# Fitting a nanobody to a sulfur carrier protein

A site that mixes hydrocarbon with polar groups asks two things of a binder: to cover the nonpolar surface closely, and to replace the hydrogen bonds that polar groups lose when water is displaced. The sulfur carrier protein of *Bizionia paragorgiae* poses this problem with aliphatic strand residues next to loops bearing amides, hydroxyls and charge. The binder considered here is a nanobody of 126 residues. All structures are computed, and every verdict on binding comes from a prediction about the interface, not from a measurement.

Target sequence: MITITVNEKKHSFSHPITLLEVLNQLDSVQNGIAIAINNTIIQKRKWPETTLENNDDVLIITATQGG

Starting nanobody: EVQLVESGGGLVQAGDSLRLSCTASGRTSDILFVAWFRQAPGKEREFVSVIRAKDRSTDYADSVRGRFSISADSAKNTVYLQMNSLKPEDTAVYYCAVLLRGRRLSGRAFGEFDHWGQGTQVTVSS

A model of the two together, with the target as the first chain:
């Protein structure tokens, strides 16, 4: 299990897990967004191959405010 | 505090180019990301492009990739959005926004963008 932060909210996942898999499990919109991990922009083409690590800080950049 | 002013919007024809500017003033040293968003009539505001201030790395929404380019002139505290091959579907109010690094002085739970400009209208006629 790893714990990451997505937009300031903690989430736990079985490892290994990719950024795309995290978005799918969170049922996140995948069009019209950008993503940074630890303040580094991760281009969309790299999401399926980017593996998350414990304590990673994921920022989903969108116009939609979290509710 | 950071203040943002957009400029460069206007009425153009399909296929034309337009360059938007977003000039920041105030405490600009804390800016982590600058992003452009847009909102068409009757639609939700959507992400267009983002630039990381430190290393100028970028990303784009798929609908604008290859046509739009974001850049920065740090000497002028200005971020540009170059919009080429404009389509009627690009018609919207365009907003710039900044995300500040570090503290959540307001206590917000999400990495919301901290400051927004007033918007500039882009209209693309066929």
């Amino acid at each position: 299990m790893i714990t990451i932060t997505v937009n300031e909210k903690k989430h736990s996942f079985s490892h290994p897990i990719t950024l795309l898999e995290v978005l799918n499990q969170l049922d996140s919109v995948q069009n019209g967004i950008a993503i940074a991990i630890n303040n580094t922009i991760i281009q969309k083409r790299k999401w399926p191959e980017t593996t998350l690590e414990n304590n990673d800080d994921v920022l989903i950049i969108t116009a939609t405010q979290g509710g | 505090e950071v203040q943002l002013v957009e400029s460069g919007g206007g009425l153009v024809q399909a296929g034309d180019s337009l360059r938007l500017s977003c000039t920041a003033s105030g405490r600009t040293s804390d800016i982590l990301f600058v992003a452009w968003f847009r909102q068409a009539p009757g639609k939700e505001r959507e992400f267009v492009s983002v630039i990381r201030a430190k290393d100028r790395s970028t990303d784009y929404a798929d609908s604008v990739r290859g046509r739009f380019s974001i850049s920065a002139d740090s000497a002028k505290n200005t971020v540009y959005l170059q919009m080429n091959s404009l389509k009627p579907e690009d018609t919207a109010v365009y907003y710039c926004a900044v995300l500040l690094r570090g503290r959540r002085l307001s206590g917000r739970a999400f990495g919301e963008f901290d400051h927004w400009g007033q918007g500039t209208q882009v209209t693309v006629s066929s």

Numbering is sequential along each chain and follows no antibody scheme. Each step modifies the current lead, meaning the best design so far, and is judged against it.

## The three complementarity-determining regions (CDRs)

Step 1, G111I, puts a branched side chain on a CDR3 glycine whose partners are unknown, since the starting nanobody cannot be placed reliably on the target. Relative to the current lead, the predicted interaction is neither clearly stronger nor weaker. The variant's placement is also uncertain, and Gly111 stays.

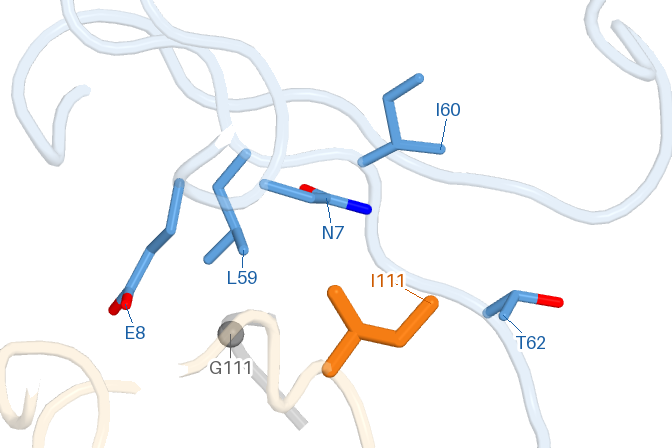
G111I near target Asn7, Glu8, Leu59, Ile60 and Thr62, with the old residue in gray, the new one in orange and the target's residues in blue. Throughout, dashed lines are the polar contacts of just the one model drawn; the text follows the consensus of the predictions, so the two can differ.

Step 2, D59N, exchanges a CDR2 carboxylate with no assignable contacts for an amide. Predicted affinity decreases. The two side chains are similar in shape, so charge or hydrogen bonding may matter, but there is no dependable geometry to confirm this.

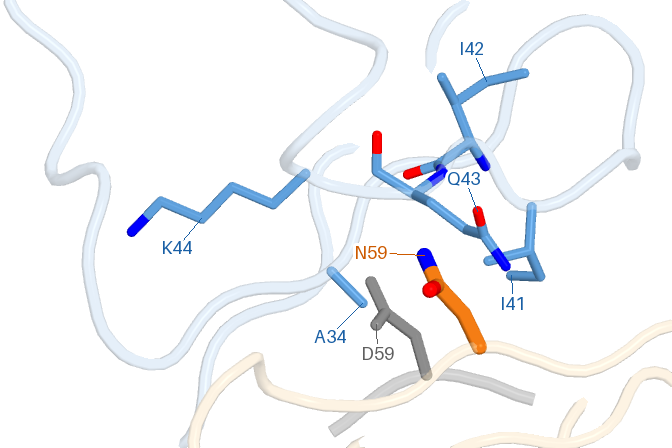
D59N beside target Ala34, Ile41, Gln43 and Lys44.

Step 3, R104K, changes the positively charged group of a CDR3 residue with no established partner. It is predicted to leave the nanobody about as good a binder as before. Lysine brings no settled binding mode and is not retained.

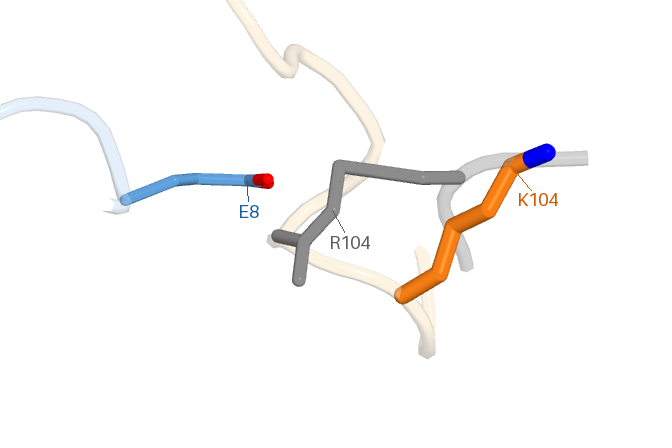
R104K beside target Glu8.

Step 4, D59F, replaces the binder's still unplaced Asp59 with an aromatic residue. Modelled binding is roughly preserved, and the orientation remains doubtful. Losing the negative charge therefore cannot by itself explain the asparagine result.

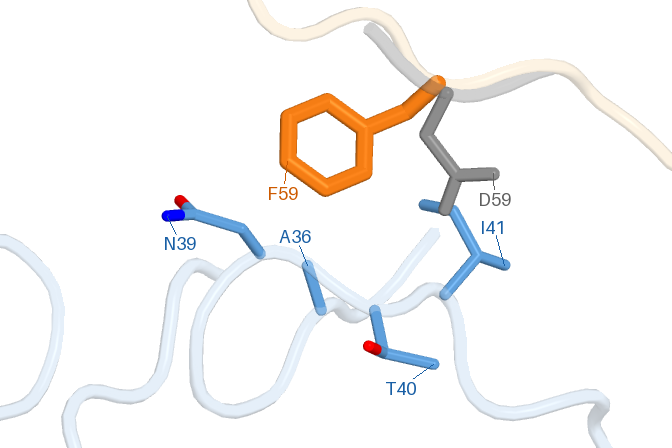
D59F near target Ala36, Asn39, Thr40 and Ile41, with the old binder superimposed on the new pose.

Step 5, T58V, swaps a hydroxyl for a methyl group at a CDR2 position whose contacts are likewise unresolved. The substitution makes little difference to the predicted strength of the interaction. No trustworthy contacts emerge, and threonine remains.

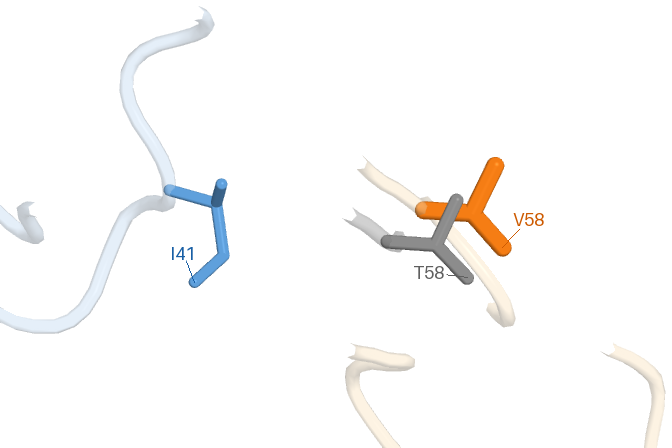
T58V beside target Ile41.

Step 6, F33W, enlarges a CDR1 ring that has no defined place on the target. Computed affinity falls below that of the current lead. The indole may be a poorer shape for this position, although the complex is too uncertain to show why.

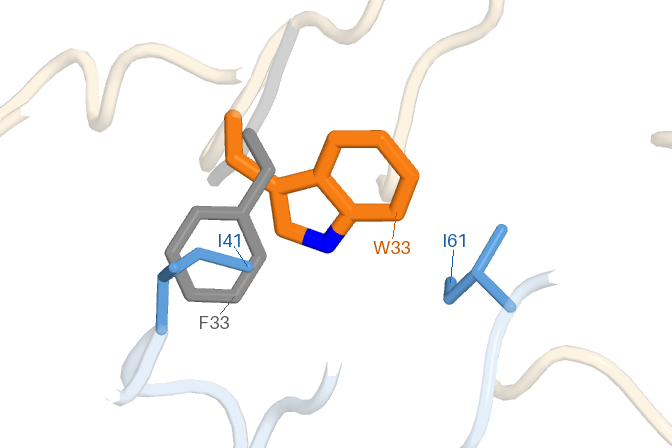
F33W near target Ile41 and Ile61, with the old binder overlaid on the new pose.

Step 7, D59K, reverses the charge of binder Asp59, again without known partners. The variant is predicted to be a poorer binder. With asparagine and lysine disfavored but phenylalanine tolerated, no simple rule of size or charge fits, and the unresolved interface supplies none.

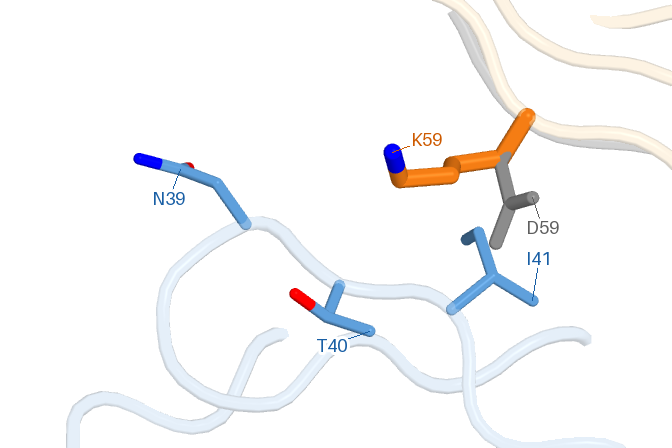
D59K near target Asn39, Thr40 and Ile41, with the old binder superimposed on the new pose.

Step 8, G111M, gives the unplaced CDR3 glycine a long, flexible side chain. Predicted binding is essentially maintained. Like isoleucine, methionine leaves the docking ambiguous, which suggests that nonpolar bulk here is not enough to anchor the nanobody.

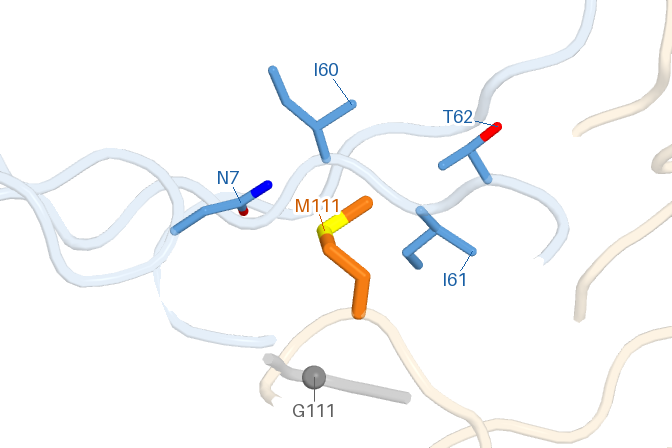
G111M near target Asn7, Ile60, Ile61 and Thr62, with the old binder overlaid on the new pose.

Step 9, F33V, trades the CDR1 ring, its contacts still undefined, for a small branched group. The modelled interaction becomes weaker, and no reliable placement appears. Since both a larger and a smaller residue lose ground, phenylalanine may be close to the preferred size. The starting sequence remains the current lead.

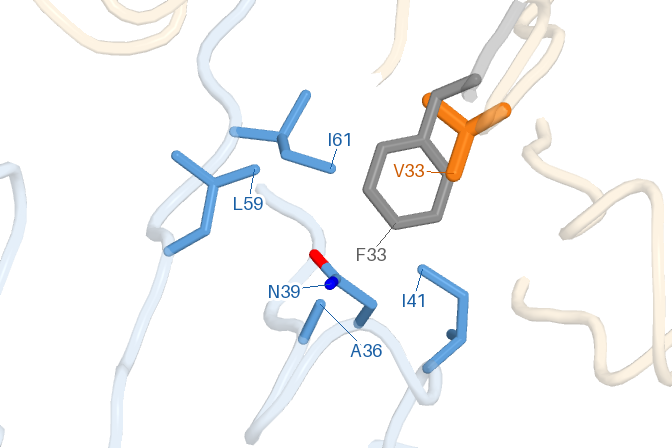
F33V among target Ala36, Asn39, Ile41, Leu59 and Ile61.

## CDR3 and the target strand around Leu59

Step 10, L99R, replaces a CDR3 leucine of unknown contacts with a longer, charged residue. Predicted affinity increases greatly, and the variant becomes the current lead. The complex now has a credible arrangement, in which Arg99 rests against target Leu59. Its methylene groups may provide nonpolar contact while the guanidinium stays hydrated, although this contact alone hardly explains so large a gain.

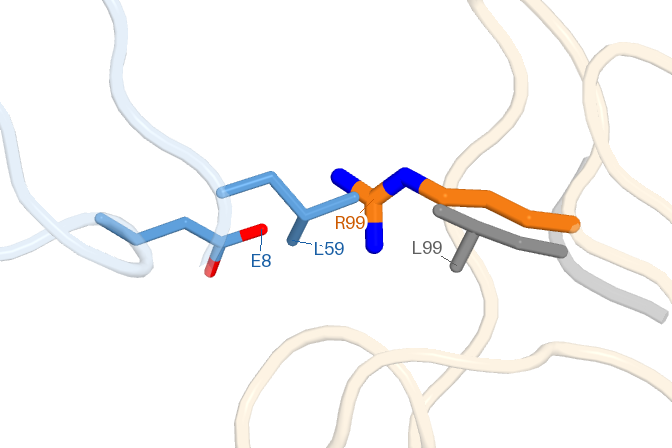
L99R beside target Glu8 and Leu59.

Step 11 combines D59M, R99Y and E112L. In the current lead, binder Asp59 touches target Ile41 and Gln43, while Arg99 and Glu112 of CDR3 both meet target Leu59. The combination is predicted to make a far poorer binder and is discarded.

The nanobody shifts on the target. Its Met59 lies against target Ala36, Asn39, Ile41 and Leu59, Tyr99 hydrogen-bonds to target Asn7, and Leu112 meets target Thr62 and Thr64. Binder Phe37 and Phe110 find new hydrophobic partners, but in CDR1 Leu32 loses target Asn39, and Phe33 loses both that residue and Ala36. Removing Arg99 may be what unsettles the arrangement, though the effects of the substitutions cannot be separated here.

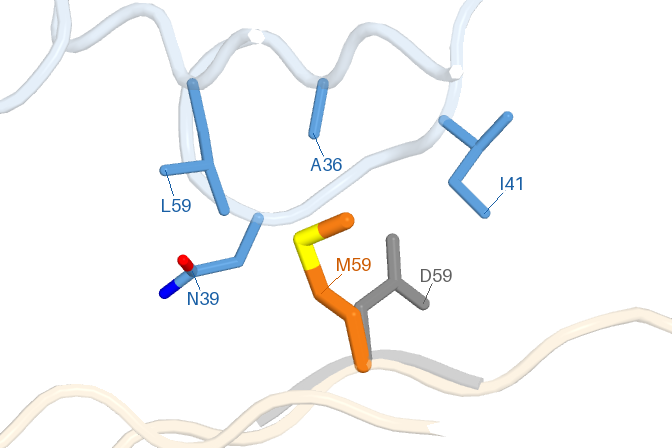
D59M near target Ala36, Asn39, Ile41 and Leu59, with the old binder superimposed on the new pose.

Step 12 applies E112L alone, replacing the glutamate that lies against target Leu59. Modelled binding is enhanced, and the substitution joins L99R in the current lead. Leu112 keeps that contact and adds target Asn7, while binder Asp59 trades target Gln43 for Ala34. A hydrocarbon probably suits the aliphatic strand better than a carboxylate, which is costly to strip of water. A useful substitution can thus be hidden in an unfavorable combination.

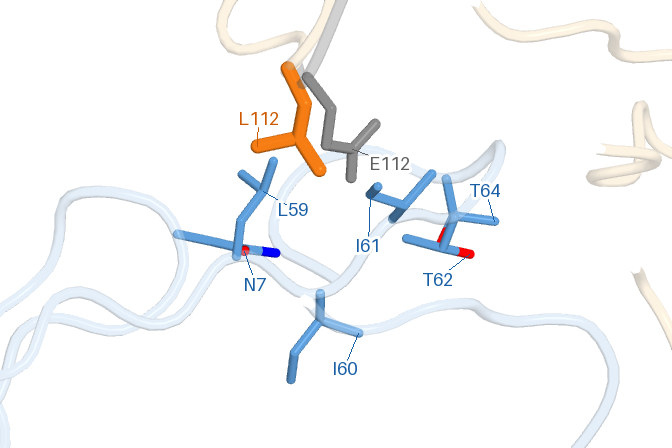
E112L near target Asn7, Leu59, Ile61 and Thr62.

## CDR2 and the target loop from Asn39 to Gln43

Step 13, R52N, shortens a CDR2 arginine that leans on target Asn39 and hydrogen-bonds to its backbone. The predicted interaction grows stronger, and Asn52 is carried forward.

Asparagine keeps the backbone bond without the accompanying packing. Binder Phe33 gains target Ile61, Val50 gains target Ile41, and Asp55 forms a hydrogen bond to target Thr40. In exchange, the backbone of binder Thr58 releases target Gln43, and Asp59 leaves target Ala34 and Ile41. The shorter residue plausibly satisfies the same polar group while letting its neighbors settle against the isoleucines.

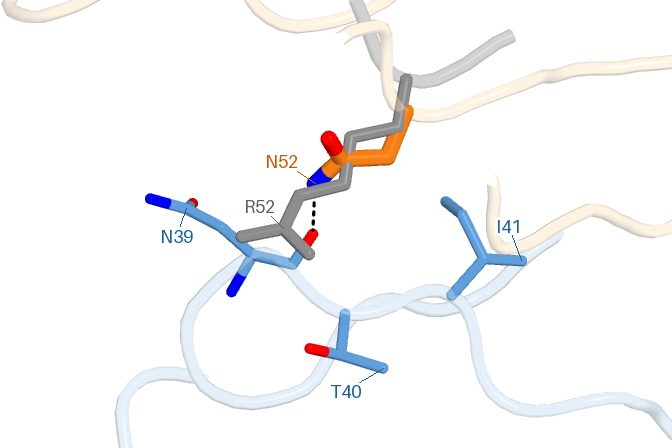
R52N beside target Asn39, Thr40 and Ile41.

Step 14 brings together D55H, D59F and R108G. Beforehand, binder Asp55 bonds to target Thr40, Asp59 touches target Gln43 and bonds to the backbone of target Lys44, and Arg108 in CDR3 has no persistent partner. Computed affinity decreases, so none is kept.

His55 only grazes target Asn39 and Thr40, as Gly108 does target Gly66, while Phe59 spreads over target Ile33, Ala34, Ile41, Gln43 and Lys44. Other gains include a salt bridge from binder Arg99 to target Glu8. However, binder Phe33 and Val50 lose their newly acquired isoleucine contacts, and Ser57 loses its bond to the backbone of target Ile41. These losses and those of the aspartate hydrogen bonds may outweigh the added packing, but no single substitution can be blamed.

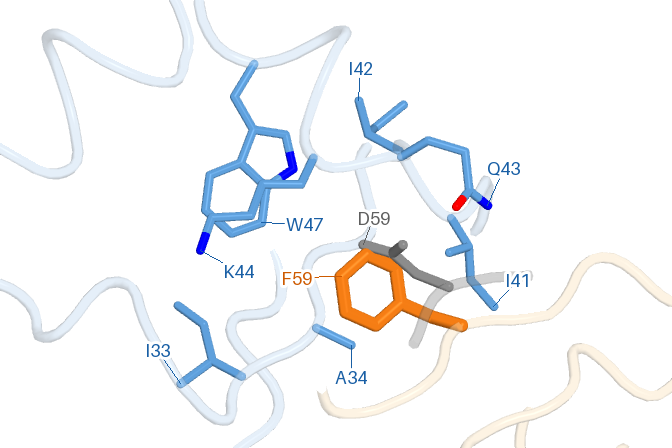
D59F among target Ile33, Ala34, Ile41, Gln43 and Lys44.

Step 15, D59T, changes only the aspartate that meets target Gln43 and the Lys44 backbone. It is predicted to leave a poorer binder and is set aside. Thr59 contacts target Ala34 and Ile41 and hydrogen-bonds to Gln43, and the salt bridge from Arg99 to target Glu8 appears again. Yet the bond to Lys44 is gone, binder Phe33 and Val50 lose the same isoleucine contacts, and Asp55 releases target Thr40. In this arrangement aspartate seems to hold CDR2 in register, a role it need not have had when phenylalanine was tolerated in the starting sequence.

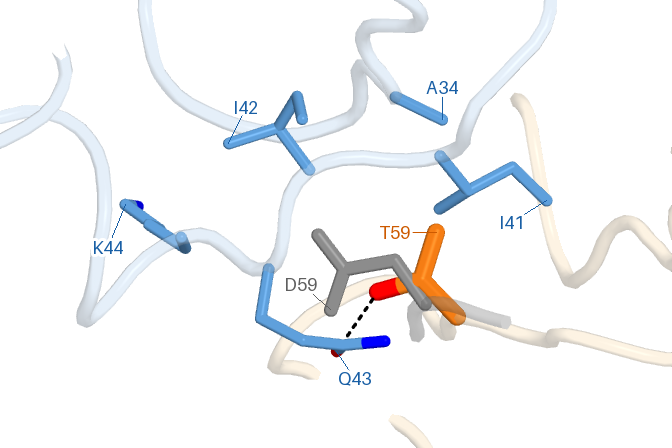
D59T beside target Ala34, Ile41, Gln43 and Lys44.

## Positions around the central contact

Step 16, L112G, removes the CDR3 side chain that now rests on target Ile61. Predicted binding is diminished, and leucine stays. Glycine makes no lasting contact and may also loosen the loop. Together with the comparison to glutamate, this suggests that leucine contributes nonpolar surface of its own, beyond merely replacing a charge.

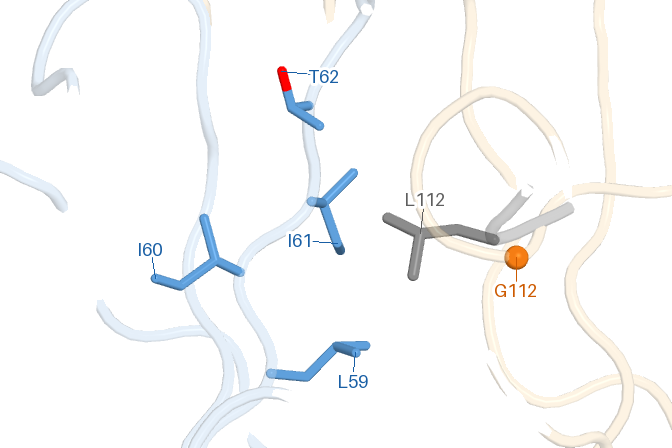
L112G beside target Leu59, Ile60, Ile61 and Thr62.

Step 17, D55N, neutralizes the CDR2 aspartate that hydrogen-bonds to target Thr40. The modelled interaction is about as strong as that of the current lead, which keeps Asp55. Asparagine bonds to the same threonine, so the hydrogen bond appears to matter more here than the charge.

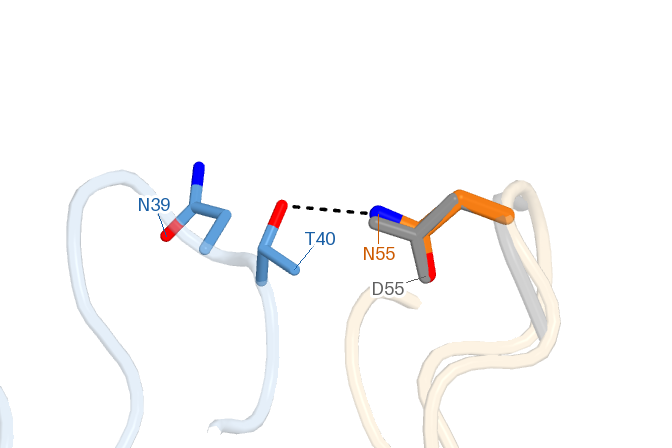
D55N beside target Asn39 and Thr40.

Step 18 combines T58Y in CDR2 with F110Q and G111P in CDR3. Binder Thr58 only brushes target Ile41 and Gln43, Phe110 has no consistent partner, and Gly111 scarcely reaches target Gly66. Predicted affinity increases, and all three enter the current lead.

Tyr58 both lies against target Gln43 and hydrogen-bonds to it, whereas Gln110 and Pro111 make no sustained contact. In CDR3, Arg104 comes to rest on target Glu8 as Leu105 withdraws from target Asn7 and Glu8. Tyrosine, with its broad ring and polar tip, is a plausible partner for glutamine, but proline may also stiffen CDR3, and glutamine may suit an exposed position. The gain can be assigned only to the set.

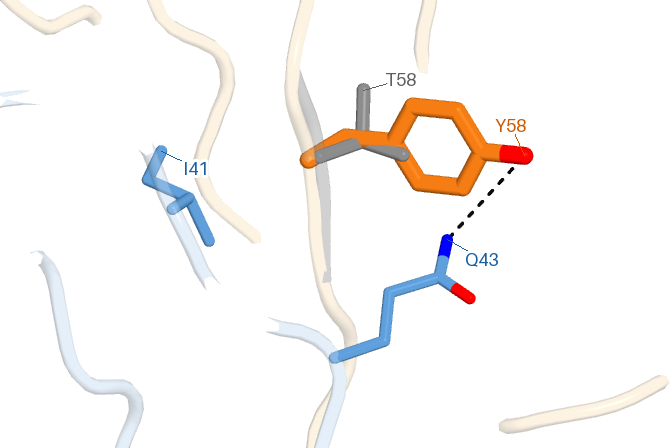
T58Y beside target Ile41 and Gln43.

Step 19, L32I, moves the branch point of a CDR1 side chain that touches target Asn39. The nanobody is predicted to bind much as before, and Leu32 is retained. Isoleucine meets the same residue, suggesting that this contact accepts either shape.

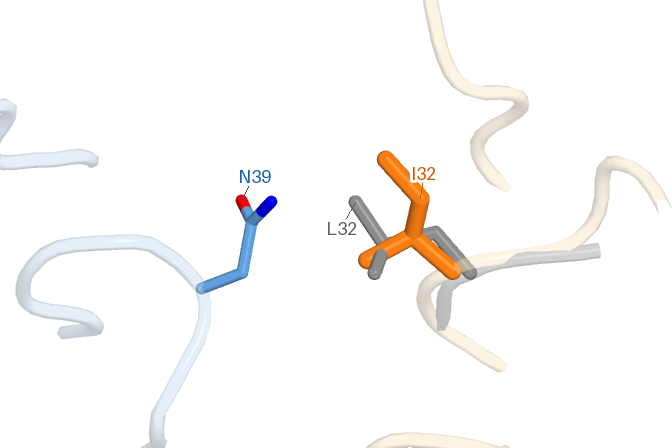
L32I beside target Asn39.

## The assembled interface

The best design overall is the product of step 18, carrying R52N, T58Y, L99R, F110Q, G111P and E112L. It is predicted to bind far better than the starting nanobody, and its interface is modelled with confidence.

Final nanobody: EVQLVESGGGLVQAGDSLRLSCTASGRTSDILFVAWFRQAPGKEREFVSVINAKDRSYDYADSVRGRFSISADSAKNTVYLQMNSLKPEDTAVYYCAVRLRGRRLSGRAQPLFDHWGQGTQVTVSS

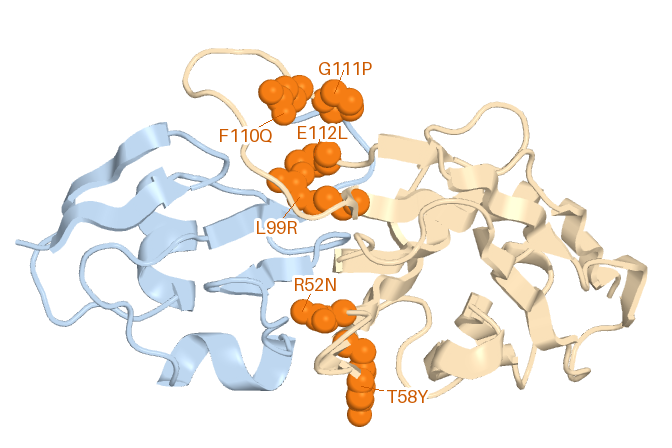
The whole final complex, with the target in pale blue, the binder in pale orange and the side chains that differ from the start as orange spheres.

The predictions favor a binder that covers the target's aliphatic surface with well-sized nonpolar groups. Binder Phe33 spans target Ala36, Asn39, Ile41, Leu59 and Ile61, supported by Val50 and framework Phe47. Other framework residues extend the interface: Phe37 meets target Thr62 and Ala63, Arg45 bonds to the backbone of that alanine, and Asp62 forms a salt bridge with target Lys44. None of these supporting positions is varied, so their importance rests on the model alone.

In CDR3, the strongest predicted preference is for arginine at position 99, against target Leu59. Leucine is favored at 112, although it is not among the steady contacts of the final model. Along the target's polar loop, the predictions favor compact hydrogen-bonding residues in CDR2: asparagine at 52 for the target's Asn39 backbone, aspartate or asparagine at 55 for its Thr40, and aspartate at 59 for the backbone of the adjoining Lys44. Binder Ser57 bonds to the backbone of target Ile41, and Tyr58, on target Gln43, is supported only in company with Gln110 and Pro111.

The same predictions argue against tryptophan or valine at binder position 33, arginine at 52, asparagine, lysine or threonine at 59, and glutamate or glycine at 112. More generally, they disfavor gaining contacts at one residue when the price is hydrogen bonding along the target loop and packing on its isoleucines.